User: The target is a MOFRL domain-containing protein from Pseudomonadota, and the binder is a 63-residue minibinder. The sequence shown may be only one domain of the target protein.
Target sequence: MIGSGLLFPAPAEADFHWQIVANNQQMLQAMADSGLHKVIRIVPERLEGNAEKAAQNCVDYLRKKSRGIYLWGGETTVNLPENPGRGGRNQHLALAAAIHLQGEKKIHLLAIGSDGTDGVSDDAGALVDGATLARGKLAGLEAKAYLQQADAGTFLEASGDLVSTGPTGTNVMDVVIGLKR
Starting binder, the first working design: MEIVIRPLPGGIIVIEIINDNGNVVWRLIFQEIPPDEADDDDDDDDDDDDDDGRRFRLRIYKF

Predicted complex (target, then binder):
């Protein structure tokens, strides 16, 4: 049976990657035929340029759009200060997004990179929401200071929002997944 | 590391973050909620948009 209950066919039991779906018109058509495109949407604008601006754009998009799951792919950059702290571009994007999400009750945002951007971090990114800043403030930390020092990893560890995988060799681009409930 | 998105019967979408050892480190379950069950405690309904009135619950599991 070709049209199984999965959103995307598992080719030869291989891993399902969102990037394969975006580049496979047969899979996109199967998703549309089943109505899943109304719940899972691939955002055509790529993640690119400054990570803080990209975070703002993702949050603004999610606030305007209907409930569901939204997928972005690409790669961003971070303007580093002289003495940058812990975390790479995905953690930087996530903390910037958390600042824009403060008080939001329906939106969660996962920012994650598959290649470990700082090479020594056990953390691939973060899953943030509208309470992330409050959780970090309970630990005595102020988010904007940590963002300014490119030290998002320290804040997100304290808030409990890091996605910790250990070192990774995965060759997948950076991904943002927005979940609006 | 892998990100697996798996739609399941009953309006459930599971997202798993799996490390290189094959262990799930986060599991997110995005589950559709019947409209008559979800709504009375939430005043921000948007029943006239293009989501067909769908509402969701997100459950997050860390391992």
What does the site look like?

Model: It is a largely greasy strand surface, with Ile69, Leu110, Ile112, Leu127, Val163 and Leu179 among its residues and Leu36 and Val39 on a neighboring helix. Basic residues fringe it: Arg67, Lys105, Lys106, Lys180 and Arg181. The binder lays four strands against it and has a long aspartate-rich loop between strands 3 and 4. Nothing here has been measured in a laboratory; the structures and the effects are all computed.

User: Take Met1Arg, Glu2His and Ile60Tyr together. What do those positions do?

Model: Met1, in the opening loop, packs against the target's Ile112, Ser114 and Thr165, and its backbone hydrogen-bonds to Thr168 and Thr170. Glu2 has no steady contact, while Ile60, on strand 4, covers Leu127. Predicted affinity is much lower for this mutant, so the working design stays as it is. The model finds no placement it trusts, which leaves no new contacts to read. One plausible cause is putting a charged arginine where Met1 meets Ile112, but the three replacements are not separated.

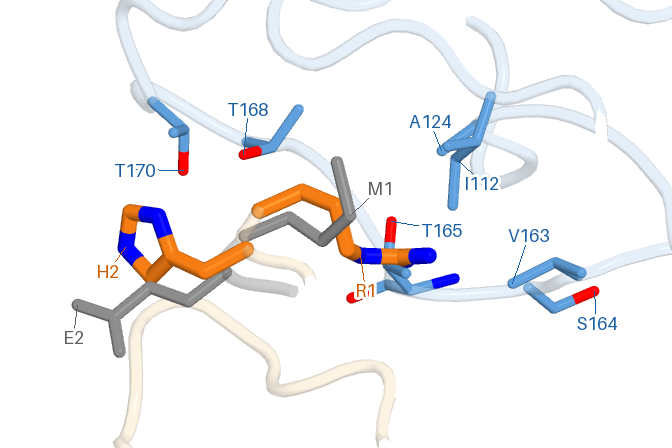
Met1Arg and Glu2His laid onto the earlier design's pose, old side chains gray, new ones orange and target residues blue, including Ile112, Thr165 and Thr168. Here and below, any dashes link polar atoms that lie close in one sampled model; a bond that most other predictions lack is treated as absent in the text.

User: What about Asn19Tyr with Asp51Gly and Asp52Ser?

Model: All three sit in loops. Asn19 rests on the target's Thr165, Asp51 lies against Ser66, and Asp52 touches nothing steadily. The combination is predicted to be strongly damaging, and it is not kept. Its binding pose is too uncertain to interpret. Tyrosine is much bulkier than asparagine and may not fit beside Thr165, though the loop changes could matter as well.

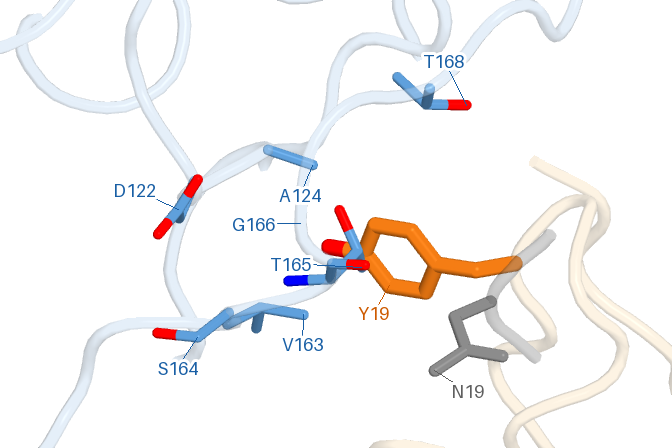
Asn19Tyr laid onto the earlier design's pose, near target residues Thr165, Gly166 and Thr168.

User: Next, Arg6Val and Lys62Arg, on strands 1 and 4?

Model: Neither old side chain has a steady contact with the target. Even so, the pair is expected to reduce affinity greatly, and the working design is unchanged. No reliable pose emerges, and the old contacts don't explain so large a drop.

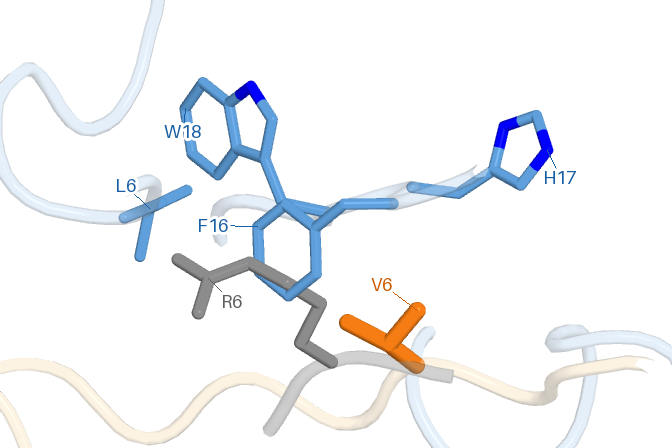
Arg6Val, with target residues Phe16, His17 and Trp18 drawn.

User: And Ile12Leu with Phe30Ile?

Model: Ile12, on strand 2, makes no steady contact. Phe30, on strand 3, is a broad anchor that lies over the target's Gly68, Ile69, Leu179, Lys180 and Arg181. Predicted affinity decreases, and both replacements are dropped. The predicted placement is again unsure. Isoleucine is smaller than phenylalanine and has no ring, so a loss of cover is a reasonable suspicion, but this mutant can't isolate it.

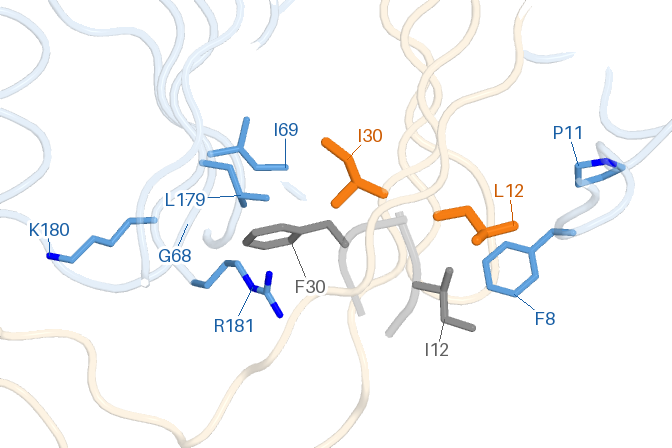
Phe30Ile and Ile12Leu, with target residues Ile69, Leu179, Lys180 and Arg181 among those drawn.

User: Asp43Arg is a single replacement in the acidic loop. What does it change?

Model: Asp43 has no steady contact with the target. The replacement is predicted to be advantageous, and it carries forward. Arg43 doesn't touch the target either. Elsewhere, Met1 gains a contact with Val172 and Asp20 loses one with Thr168. The contacts offer no direct explanation; a positive charge may ease repulsion within the run of aspartates.

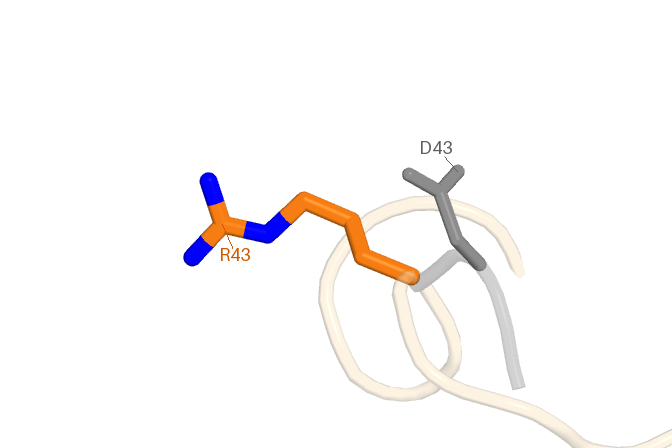
Asp43Arg, with the old binder laid onto the new pose and no target residue close enough to be drawn.

User: With Arg43 in place, what about Ile17Val alone?

Model: Ile17 is on strand 2, packed against the target's Leu110, Ile112 and Val163. Predicted affinity falls sharply, and isoleucine stays. The mutant has no dependable pose. Valine is one carbon shorter and may fill this greasy patch less well, but so small a trim hardly accounts for the whole drop.

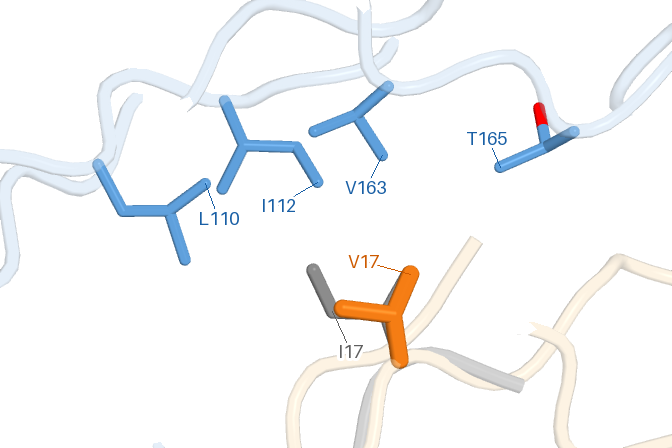
Ile17Val laid onto the earlier design's pose, with target residues Leu110, Ile112, Val163 and Thr165.

User: Then Ile13Thr, Ile18Val and Arg55Tyr?

Model: Ile13, on strand 2, packs on the target's Val39, Ile40 and Ile69. Ile18 has no steady contact, and Arg55, on strand 4, only grazes Arg67. Together the replacements are predicted to be severely damaging, so none is kept. The model can't place the mutant convincingly. Threonine is more polar than isoleucine and may suit the greasy contacts poorly, yet the blame can't be divided among three changes.

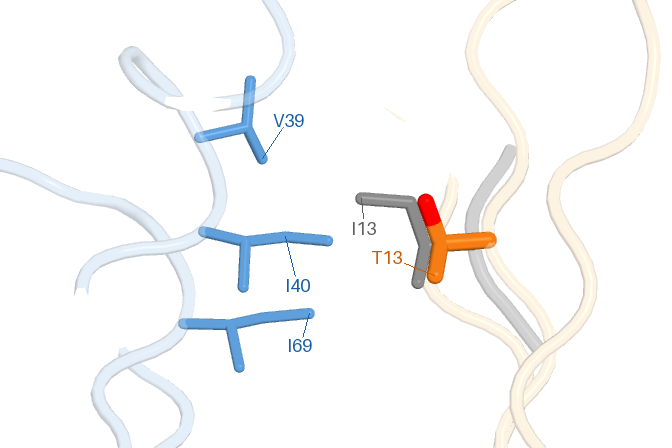
Ile13Thr laid onto the earlier design's pose, with target residues Val39, Ile40 and Ile69.

User: What if Ile3Gln, Ile17Phe and Trp26Val are combined?

Model: These are three greasy contacts on three strands. Ile3 meets the target's Ile112; Ile17 meets Leu110, Ile112 and Val163; Trp26 meets Leu127 and Val163. Predicted affinity is far lower, and the working design stands. With no trustworthy pose, the new contacts are unknown. Altering the size or polarity of three packed side chains at once probably disturbs the fit, whichever matters most.

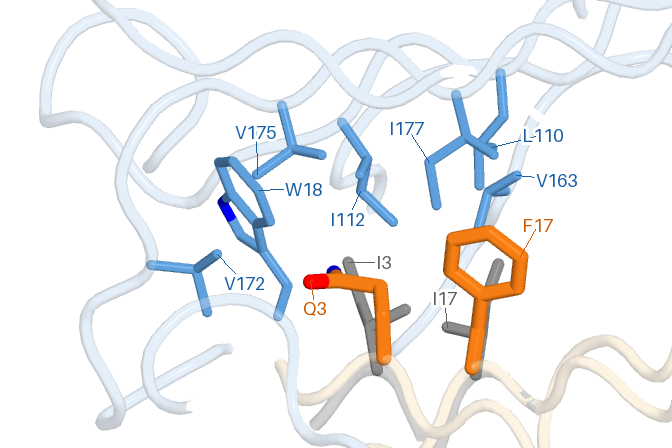
Ile3Gln and Ile17Phe laid onto the earlier design's pose, with target residues Leu110, Ile112, Val163 and Val175 among those drawn.

User: Now Trp26Arg, with Asp41Glu and Asp44Glu in the loop?

Model: Trp26 still covers the target's Leu127 and Val163. Asp41 has no steady contact, and Asp44 comes only loosely near Lys105 and Lys106. This mutant is expected to enhance affinity, and it becomes the working design. Arg26 keeps its contact with Val163, gives up Leu127, and its side chain hydrogen-bonds to the backbone of Leu162. Neither glutamate has a steady contact, while Arg54's backbone gains a hydrogen bond to Arg67. The new polar contact at position 26 may help, but the three replacements share the credit.

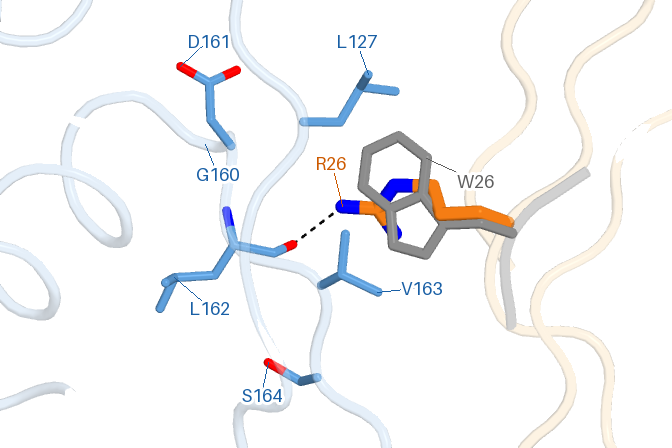
Trp26Arg, with target residues Leu127, Leu162 and Val163 among those drawn.

User: Against that design, what about Ile3Gln, Pro7Val and Phe56Trp?

Model: Ile3 now packs on the target's Val175. Pro7, also on strand 1, sits against Leu36, and Phe56, on strand 4, spans Val39, Arg67 and Arg181. Predicted affinity drops by a wide margin, and all three are rejected. The computed pose is not dependable. Glutamine is a polar swap at a greasy contact, which may contribute, but it is never tested alone.

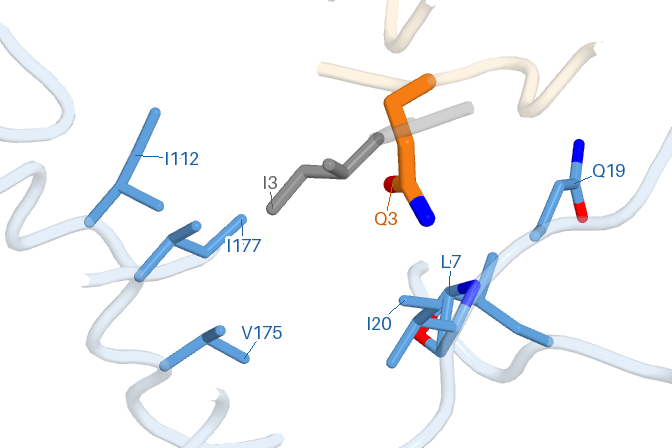
Ile3Gln laid onto the earlier design's pose, with target residues Ile112, Val175 and Ile177 among those drawn.

User: Ile17Val returns, this time with Asp49Asn. How does that compare?

Model: Ile17 holds the same three contacts, Leu110, Ile112 and Val163, and Asp49, in the loop, has none. The pair is predicted to be tolerated, with affinity about the same, so the working design is not updated. Val17 keeps only Ile112, Asn49 still touches nothing, and the whole pose shifts. In the new position the binder's Arg6 forms a salt bridge with the target's Asp15. That gain may offset the thinner packing.

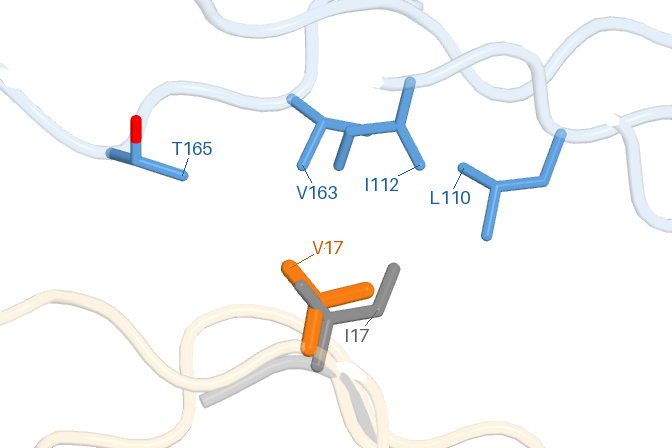
Ile17Val, with target residues Leu110, Ile112, Val163 and Thr165.

User: And Asp20Glu by itself?

Model: Asp20, in the loop after strand 2, uses its side chain to hydrogen-bond to the backbone of the target's Gly169. Predicted affinity is essentially unchanged, and aspartate stays. Glu20 lies only loosely near Thr168, Gly169 and Thr170. It keeps the charge but is one carbon longer, which may cost the hydrogen bond; evidently that bond carries little weight in the prediction.

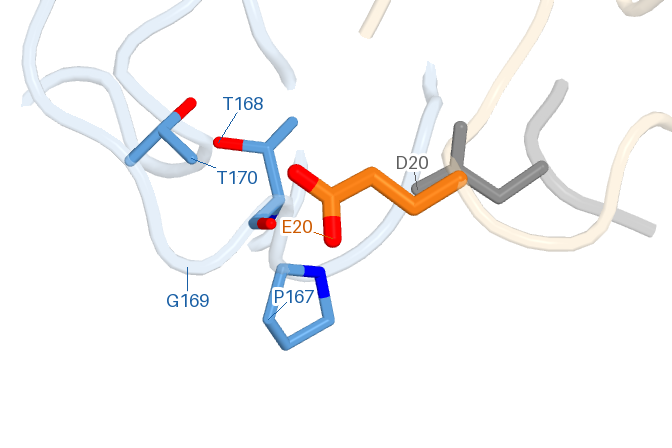
Asp20Glu, with target residues Pro167, Thr168, Gly169 and Thr170.

User: What about Ile17Val paired with Arg55Tyr?

Model: Ile17 again covers Leu110, Ile112 and Val163, while Arg55 places its positive charge close to the target's Arg67. Predicted affinity is higher, and both replacements carry forward. Val17 keeps Ile112 alone, but Tyr55 packs on Arg67. The pose also shifts: Glu44 forms a salt bridge with Lys105, and the backbones of Glu41 and Glu44 hydrogen-bond to Lys106. Removing like charge beside Arg67 is a likely benefit, though the pair isn't separated here.

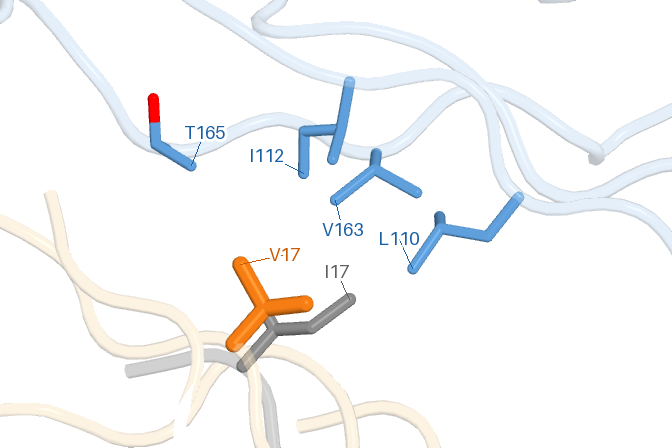
Ile17Val, with target residues Leu110, Ile112, Val163 and Thr165.

User: Phe30Ile now comes alone. What does it do?

Model: Phe30 currently reaches the target's Val39, Gly68, Ile69, Leu179, Lys180 and Arg181. The replacement is predicted to be highly damaging, and phenylalanine stays. Ile30 holds on to only Ile69 and Leu179. Glu2 and Ile3 pick up contacts near the start of the binder, but Ile5, Leu28 and Glu44 each lose one. The smaller side chain, with no aromatic ring, probably covers too little of this patch.

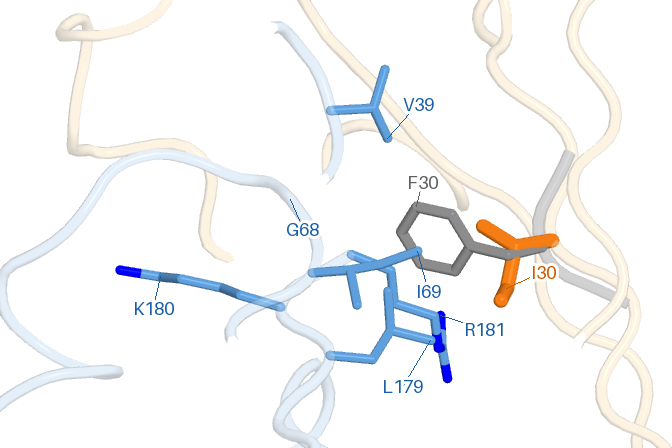
Phe30Ile, with target residues Val39, Ile69, Leu179, Lys180 and Arg181 among those drawn.

User: Next, Leu8Glu, Ile13Thr and Asp45Gly?

Model: Leu8, on strand 1, and Asp45, in the loop, have no steady contact. Ile13 packs on the target's Val39, Ile40 and Ile69. Predicted affinity increases, and this mutant becomes the working design. Thr13 touches Leu36 and Ile69, Glu8 remains free of the target, and Gly45 comes only loosely near Arg67. Asp48 loses a salt bridge with Lys180, but Ile3 gains backbone hydrogen bonding with Gly5 and packs on Leu6, while Glu2 packs on Leu7. The firmer first strand may account for the gain; which replacement brings it about is unclear.

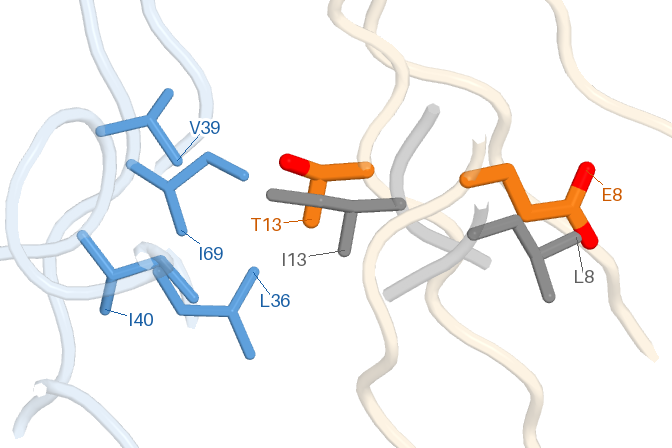
Ile13Thr and Leu8Glu, with target residues Leu36, Val39, Ile40 and Ile69.

User: And Thr13Val, Arg26Val and Lys62Gln?

Model: Thr13 touches Leu36 and Ile69. Arg26 packs on Val163 and hydrogen-bonds to the backbone of Leu162, and Lys62, on strand 4, does the same to the backbone of Gly160. Predicted affinity is lower, so the working design stays. Val13 adds Ile40 to its contacts, but Val26 keeps only Val163 and Gln62 is merely near Gly160 and its neighbors. Losing two side-chain hydrogen bonds probably outweighs the added packing, although the changes come together.

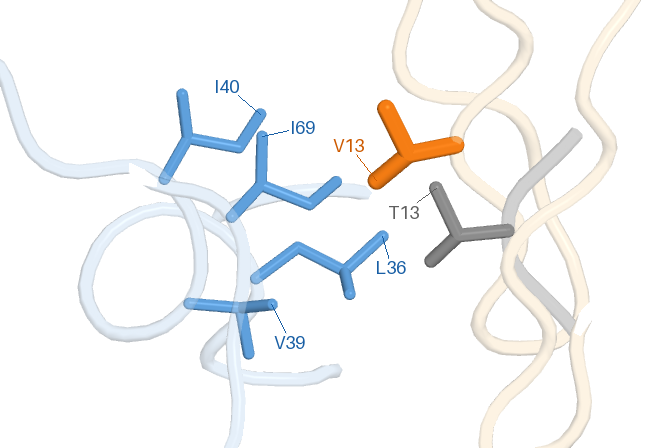
Thr13Val, with target residues Leu36, Val39, Ile40 and Ile69.

User: Which design comes out on top?

Model: It is the mutant that brought in Leu8Glu, Ile13Thr and Asp45Gly, on top of the earlier kept replacements. Its predicted affinity is far higher than the starting design's, and its computed interface is confident.
Final binder: MEIVIRPEPGGITVIEVINDNGNVVRRLIFQEIPPDEADDEDREGDDDDDDDGRYFRLRIYKF

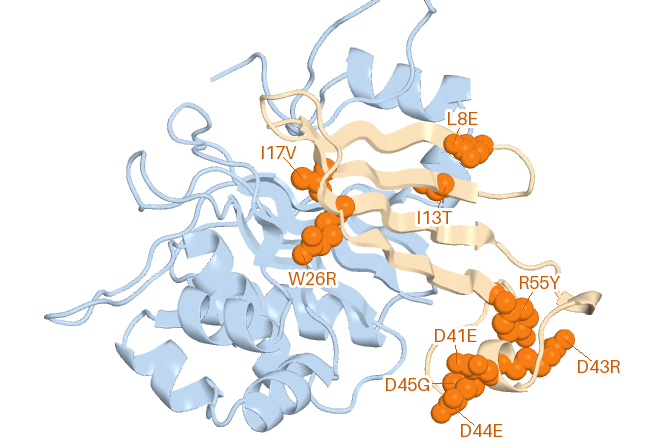
The whole final complex, target pale blue and binder pale orange, with side chains that differ from the start as orange spheres.

User: So what does this target want from a binder?

Model: The clearest lesson is at position 30. The predictions favor a large aromatic there, spread over Ile69, Leu179 and the basic edge, and isoleucine alone is much worse. Around it, the predictions favor greasy side chains at positions 3, 5, 28, 56, 58 and 60, with proline at 7 against Leu36. Glutamine at position 3 loses both times, though always in company.

Position 17 wants a modest aliphatic side chain, but its effect depends on the surroundings: valine fails alone early on, then sits in a better design beside Tyr55. Position 13 is less settled, since threonine appears in both a losing and a winning combination.

At the polar rim, arginine at 26 and lysine at 62 can reach backbone on the target, and valine at 26 appears only in losing mutants. Acidic residues suit the loop facing Lys105, Lys106 and Arg67, as Glu44 and Asp46 show with their salt bridges. Arg43 is compatible with this because it points at no target residue. At position 55, tyrosine on Arg67 looks preferable to another positive charge.

What the predictions advise against is shrinking Phe30, placing like charge beside Arg67 at position 55, and changing several packed residues at once.